# Designing a minibinder for a DUF192 protein

How does a small protein hold on to a surface that mixes aromatic rings, positive charges and exposed backbone? Rings call for nonpolar cover, charges for water or a polar partner, and backbone for well-aligned hydrogen bonds. A site on a DUF192 domain-containing protein from Pseudidiomarina poses all three problems to our 72-residue minibinder.

The target sequence: MKQGRFILYHNNHCLWNDVLVMESFPQRLLGMLHQSGIPRQRAYWFPRCSAIHSWGMRFAIDVVGLNKQQQIVAVHRNIQPGRVIHIPAAASVIECEAGYPLPLESWQGFNLQFIQKEVTYG

The starting binder: MEEYELPNMEVEFYDEDGKEKIVKDVKGRFIINLEDEEDPYQEARFEVDGKKYVFREDADGSADIYLDEDDQ

Predicted starting complex, target first:
Amino acid sequence: MKQGRFILYHNNHCLWNDVLVMESFPQRLLGMLHQSGIPRQRAYWFPRCSAIHSWGMRFAIDVVGLNKQQQIVAVHRNIQPGRVIHIPAAASVIECEAGYPLPLESWQGFNLQFIQKEVTYG
Amino acid sequence: MEEYELPNMEVEFYDEDGKEKIVKDVKGRFIINLEDEEDPYQEARFEVDGKKYVFREDADGSADIYLDEDDQ
């Protein structure tokens, strides 16, 4: 499972330092349904995604939609459990802590860059 | 295969004409199928304004909402 951080491309500001890339359905199912919340530095990135559901979740989330160029095209705040949300402009989706403290809406149109963590064997 | 009835879904989506719909207390079905390790999927099926819609997440993790053309 890929892990890394998301930054704003133009100034290297880090939005989330602990991003998990959810590339398959079983990973998505197991990773979210048993948690009691998302830590502030944690985000879940769902590639190839234009819709999300929160059925079975026990906490609220904030959601960011990215287009194919990884530009922010949508921000949905405080999504409660039991929701299904369509984001047709998105090619991928980030889910994070509800009430995320940074001004995501002001950054619509800005490019995000995923920086994968280096794997060290030794 | 597991199926669940969801009596109080809240859905926010764009219909086939691009019109935003936000609807509370929607009845639907949630389906999780893990029987084939090579083709797992999940779905939420719901009805708004007499039309049937599907949220679908496929094995490669892709997910979208669309009008269910087979039941229209």

At the outset, the binder's second strand pairs with the target backbone from G82 to H86, and its seventh strand hydrogen-bonds to target R48 and S50. Other binder side chains meet the rings of target F25, H53 and W55.

All structures and binding changes here are computed, and none has been checked by experiment. Each round mutates the baseline, meaning the best design so far, and is judged against it.

## Round 1: L6F/I32V

What does L6F/I32V do to binding? It leaves predicted binding essentially unchanged, so the baseline stays.

Binder F6 lies against target W55 as the leucine does, and also reaches G82. The smaller binder V32 still touches target F25. Both swaps preserve a nonpolar contact, which may be why the pair is tolerated.

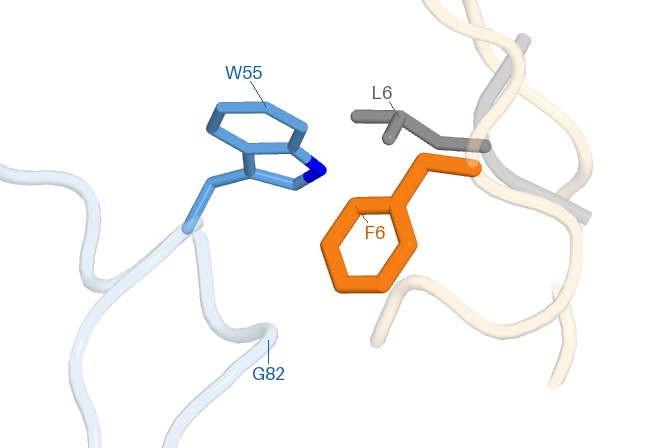
Binder L6F beside target W55 and G82, with the old side chain gray, the new one orange and target residues blue. Dashes in these pictures mark polar contacts in a single prediction; the text counts only contacts that most of the models share.

## Round 2: D60H/G61F

True or false: D60H/G61F makes a weaker binder? False; modelled binding barely shifts, and the pair is not kept.

Binder D60's backbone hydrogen bond to target R48 disappears, as does G61's glancing contact with target E23, F25 and P47. Neither replacement settles against the target. New hydrogen bonds from binder S62 to target R48, and from binder A63 and D64 to target S50, may compensate.

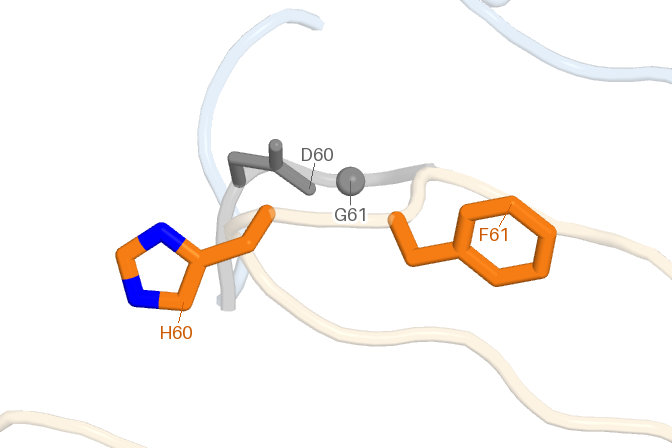
Binder D60H and G61F, with the old binder laid onto the new pose and no target residue near enough to draw.

## Round 3: Y4M/E10R

What does Y4M/E10R do to affinity? Nothing meaningful; predicted affinity holds steady, and so does the baseline.

Binder M4 takes over the tyrosine's contact with target W55. Binder R10 puts a positive charge beside target R83, which loses its salt bridges to binder positions 10 and 12. Position 10 still pairs with the backbone of target G82 and V84, suggesting that this pairing matters more than charge.

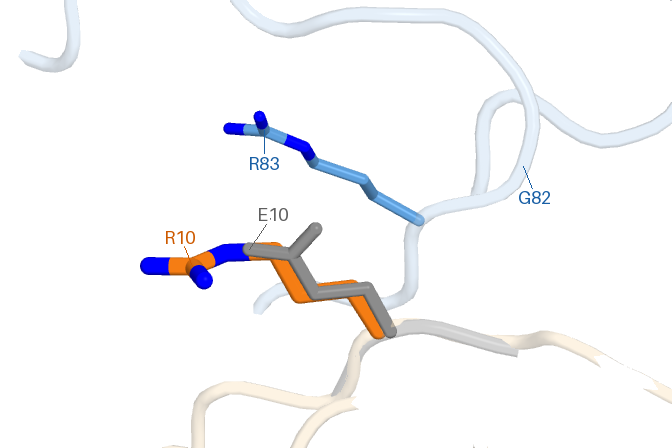
Binder E10R with target G82 and R83.

## Round 4: A44I

Does the binder attach better after A44I? Yes, it is predicted to, and this becomes the baseline.

The alanine, on the binder's fifth strand, makes no lasting target contact, whereas isoleucine reaches target H53. Packing shifts around it: binder V11 meets target V84, while binder M9, E12 and Q42 stop resting on target V84, I85 and H53, respectively. The larger nonpolar side chain plausibly fills space that alanine leaves open.

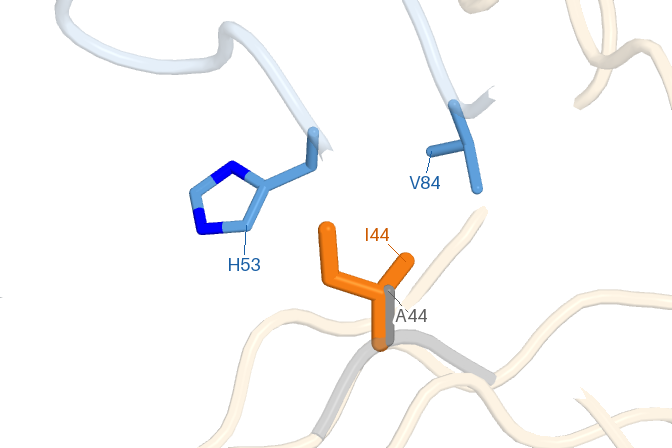
Binder A44I with target H53 and V84.

## Round 5: F55S

How does F55S affect binding? It impairs computed binding and is discarded.

From the sixth strand, binder F55 nestles among target A51, I52, H53 and V84. Serine only grazes A51 and V84, probably leaving this largely nonpolar patch poorly covered. New hydrogen bonds to target S50, and binder Y4's contact with target W55, do not make up the difference.

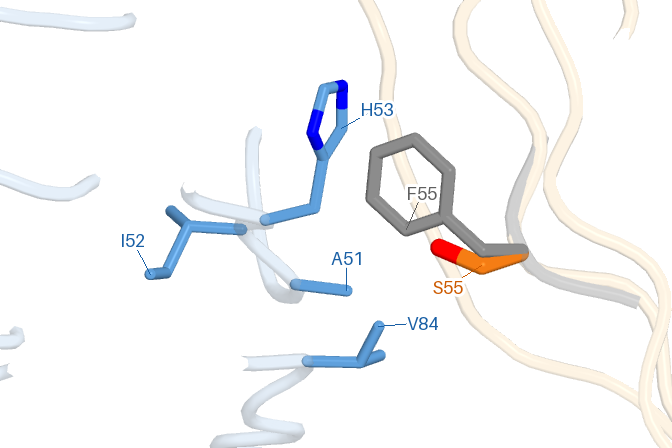
Binder F55S with target A51, I52, H53 and V84.

## Round 6: I65V

True or false: I65V weakens the binder? False; it is predicted to bind more strongly, and V65 joins the baseline.

On the seventh strand, binder I65 touches target A51 and H86. Valine, one carbon smaller, keeps only H86, while binder S62 gains contact with target R48. The trim may let the strand sit more comfortably, though the contacts alone do not explain the gain.

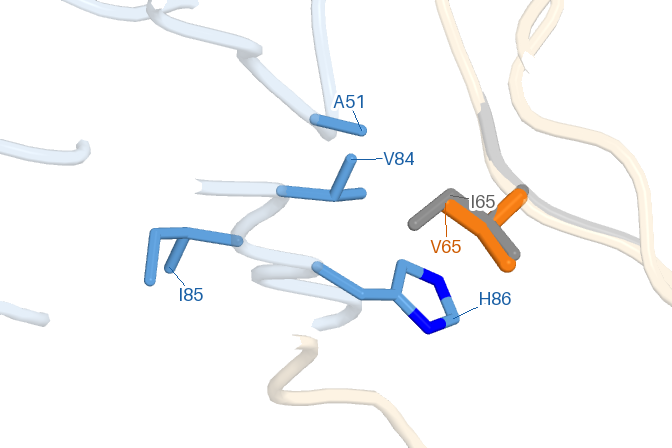
Binder I65V with target A51, V84, I85 and H86.

## Round 7: F30G/S62D

What happens to affinity with F30G/S62D? Predicted affinity falls sharply, and the baseline stands.

Glycine removes the binder's fourth-strand ring that rests on target H53. Binder D62 keeps serine's contact with target R48 and adds a salt bridge. Lost packing and glycine's poor fit in strands make F30G the likelier culprit, but neither mutation is tested alone.

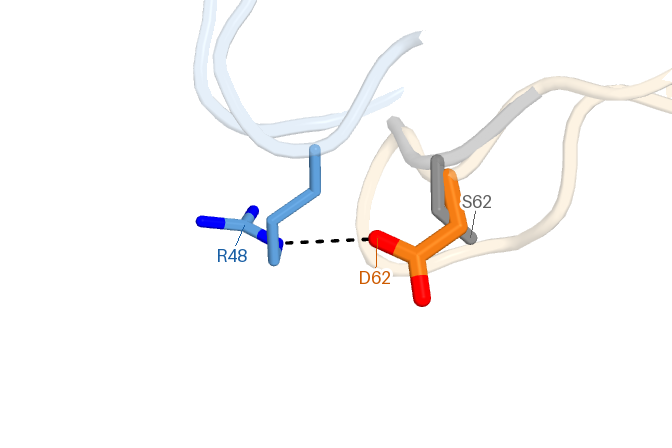
Binder S62D with target R48.

## Round 8: M9L/E57Q

Does M9L/E57Q help the binder attach? Yes, it attaches better in the prediction, and both mutations carry forward.

In a binder loop, M9 merely brushes target G82, whereas L9 lies against R83 and V84. On the sixth strand, binder Q57 retains target F25 but gives up glutamate's packing and salt bridge with R28. Leucine's new packing may outweigh that loss, or a neutral residue may suit position 57; the pair cannot tell us which.

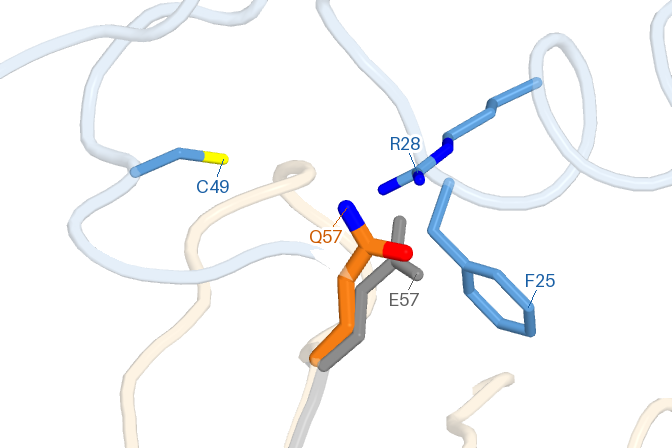
Binder E57Q with target F25, R28 and C49.

## Round 9: E12D/R45K

What effect does E12D/R45K have on binding? It enhances modelled binding, giving a new baseline.

Binder D12 preserves the second strand's backbone hydrogen bonds with target V84 and H86, but loses glutamate's contact with I85. On the binder's fifth strand, neither R45 nor K45 steadily touches the target. Both swaps conserve charge, and the contacts offer no clear reason for the improvement.

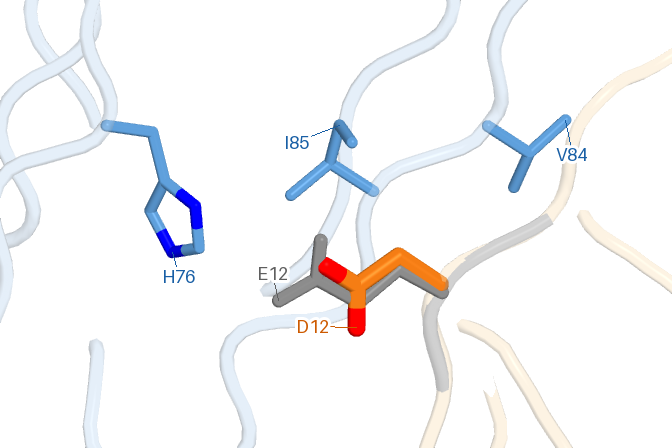
Binder E12D with target H76, V84 and I85.

## Round 10: L9V/V65I

True or false: L9V/V65I makes a weaker binder? True, according to the prediction, so both are dropped.

Binder V9 keeps target V84 but loses R83. Binder I65 adds target A51 and V84 to its H86 contact. Either mutation could be responsible, although round 6 already favors valine at position 65. Touching more of the target need not mean fitting it better.

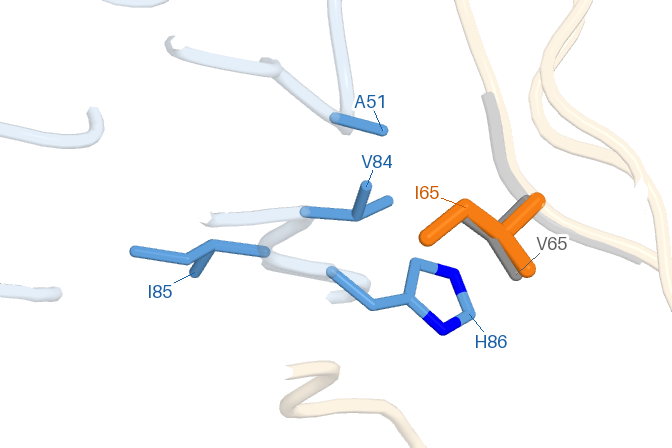
Binder V65I with target A51, V84, I85 and H86.

## Round 11: F30Y

What does F30Y do to affinity? Very little is expected to change, and F30 stays.

In this baseline, binder F30 leans on target W55, and tyrosine does the same. Elsewhere, binder A63 picks up target C49. With the ring preserved, the added hydroxyl appears to bring neither benefit nor cost.

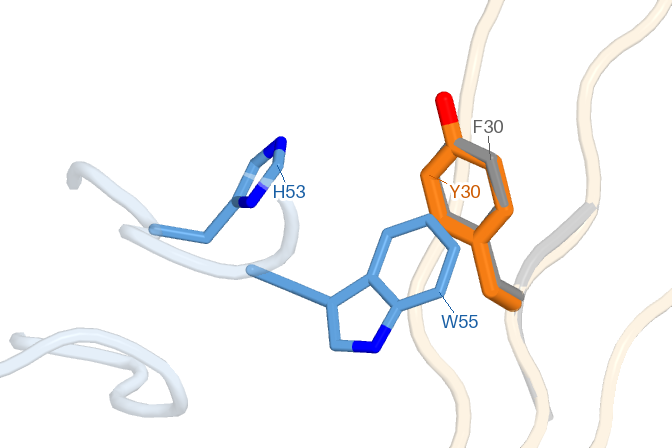
Binder F30Y with target H53 and W55.

## Round 12: L6Y/Q42F

Does the binder attach better with L6Y/Q42F? No, it is predicted to attach less well, and the pair is set aside.

Binder Y6 keeps target W55 and adds G82, much like F6 in round 1. On the fifth strand, binder Q42 touches target F25 and hydrogen-bonds to H53; phenylalanine contacts F25, H53 and W55 but cannot make that bond. Binder I32, P40 and I44 also lose target F25, P26 and V84, respectively. The missing bond or crowding by F42 could be to blame, though L6Y may contribute.

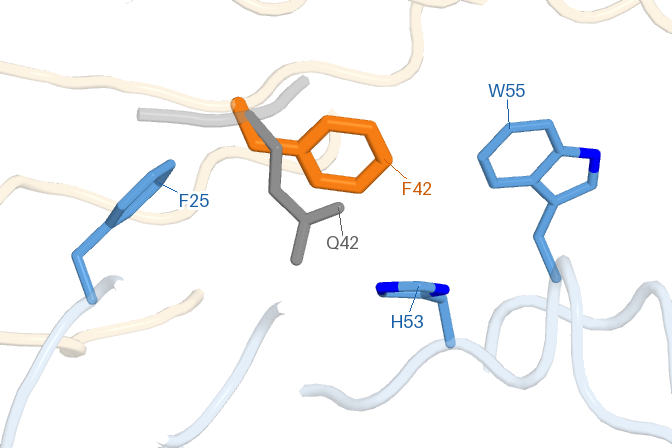
Binder Q42F with target F25, H53 and W55.

## Round 13: E35D

How does E35D affect binding? Computed binding is about the same, so the baseline is retained.

Neither acid makes sustained contact with the target from this binder loop. Shortening the side chain while keeping its charge presumably changes little at the interface.

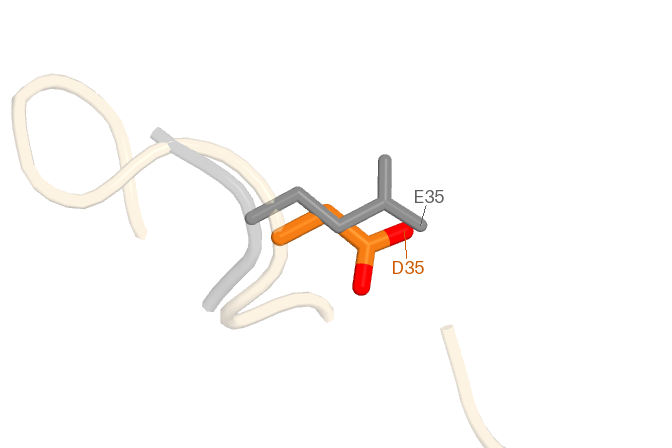
Binder E35D, with no target residue near enough to draw.

## Round 14: Q57F

True or false: Q57F weakens the binder? True; predicted binding drops, and Q57 remains.

Binder F57 keeps glutamine's contact with target F25 and adds R28. However, binder I32 and P40 lose target F25 and P26, and binder A59 loses its backbone hydrogen bond with target F25. The bulky ring seems to disturb how its neighbors hold this target helix.

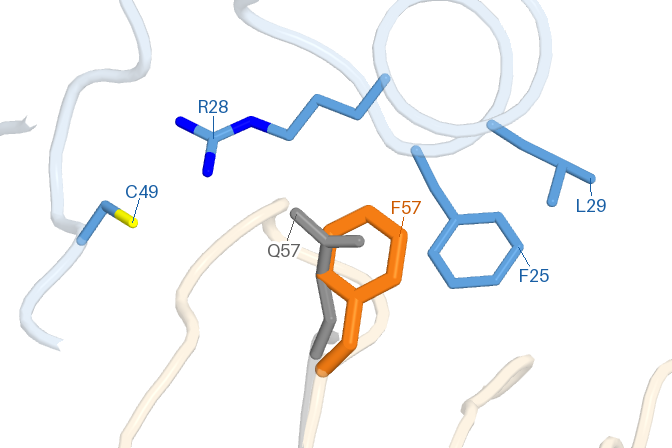
Binder Q57F with target F25, R28, L29 and C49.

## Round 15: E2K

What does E2K do to affinity? Predicted affinity holds level, and the mutation is not adopted.

This reverses a charge on the binder's first strand, but neither side chain engages the target steadily, which probably explains the indifference.

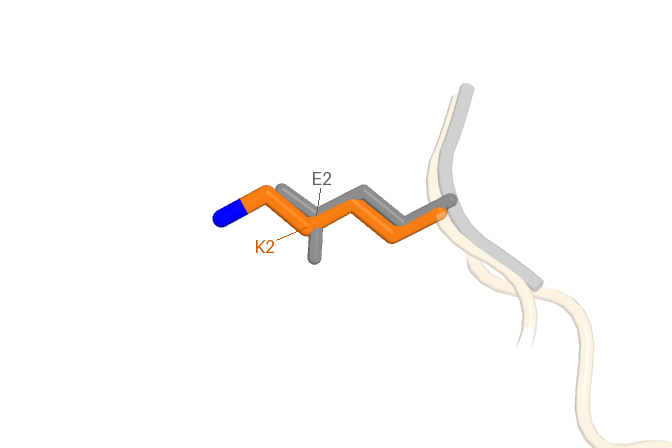
Binder E2K, with no target residue close enough to show.

## Round 16: L34F/G61A

Does L34F/G61A make the binder attach better? No, modelled binding is about as before, and the baseline holds.

Binder loop residue F34 keeps leucine's contact with target F25 and extends to L29. Binder A61 rests on target E23 and S24, which glycine only skims. These additions may be too peripheral to matter.

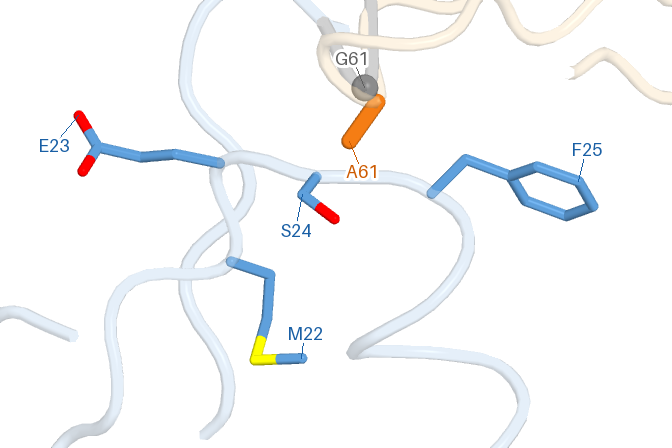
Binder G61A with target M22, E23, S24 and F25.

## The resulting design: M9L/E12D/A44I/R45K/E57Q/I65V

The best design is the baseline set in round 9. It is predicted to bind far better than the starting binder, and its interface is modelled with confidence.

Its sequence: MEEYELPNLEVDFYDEDGKEKIVKDVKGRFIINLEDEEDPYQEIKFEVDGKKYVFRQDADGSADVYLDEDDQ

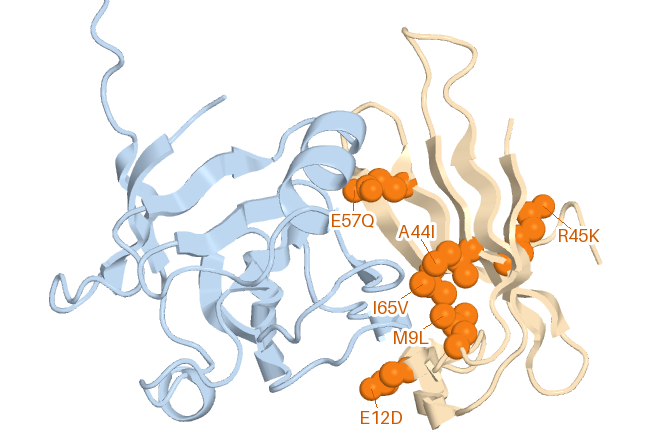
The whole final complex, with the target pale blue, the binder pale orange and side chains that differ from the start as orange spheres.

## What this target wants

The predictions favor backbone pairing supported by well-sized nonpolar side chains. Binder positions 10, 12 and 14 hydrogen-bond along target G82 to H86, while binder A63 pairs with target R48 and S50. Salt bridges look less decisive: designs can lose them without a net predicted penalty, or gain one and still fare much worse.

At the center, the predictions favor binder F55 over the target's A51, I52, H53 and V84 patch, isoleucine at binder position 44 against target H53, and valine at binder position 65 beside target H86. Single mutations support each choice. Paired mutations more tentatively favor leucine at binder position 9, a ring at 30 and hydrogen-bonding glutamine at 42, while binder D12 and K45 are supported only together.

The changes to avoid, on these predictions, are a small polar residue at binder position 55, a bulky ring in place of glutamine at 57, and probably glycine at 30 or phenylalanine at 42. Extra bulk looks useful where it fills a gap, and costly where it displaces the contacts already surrounding target F25.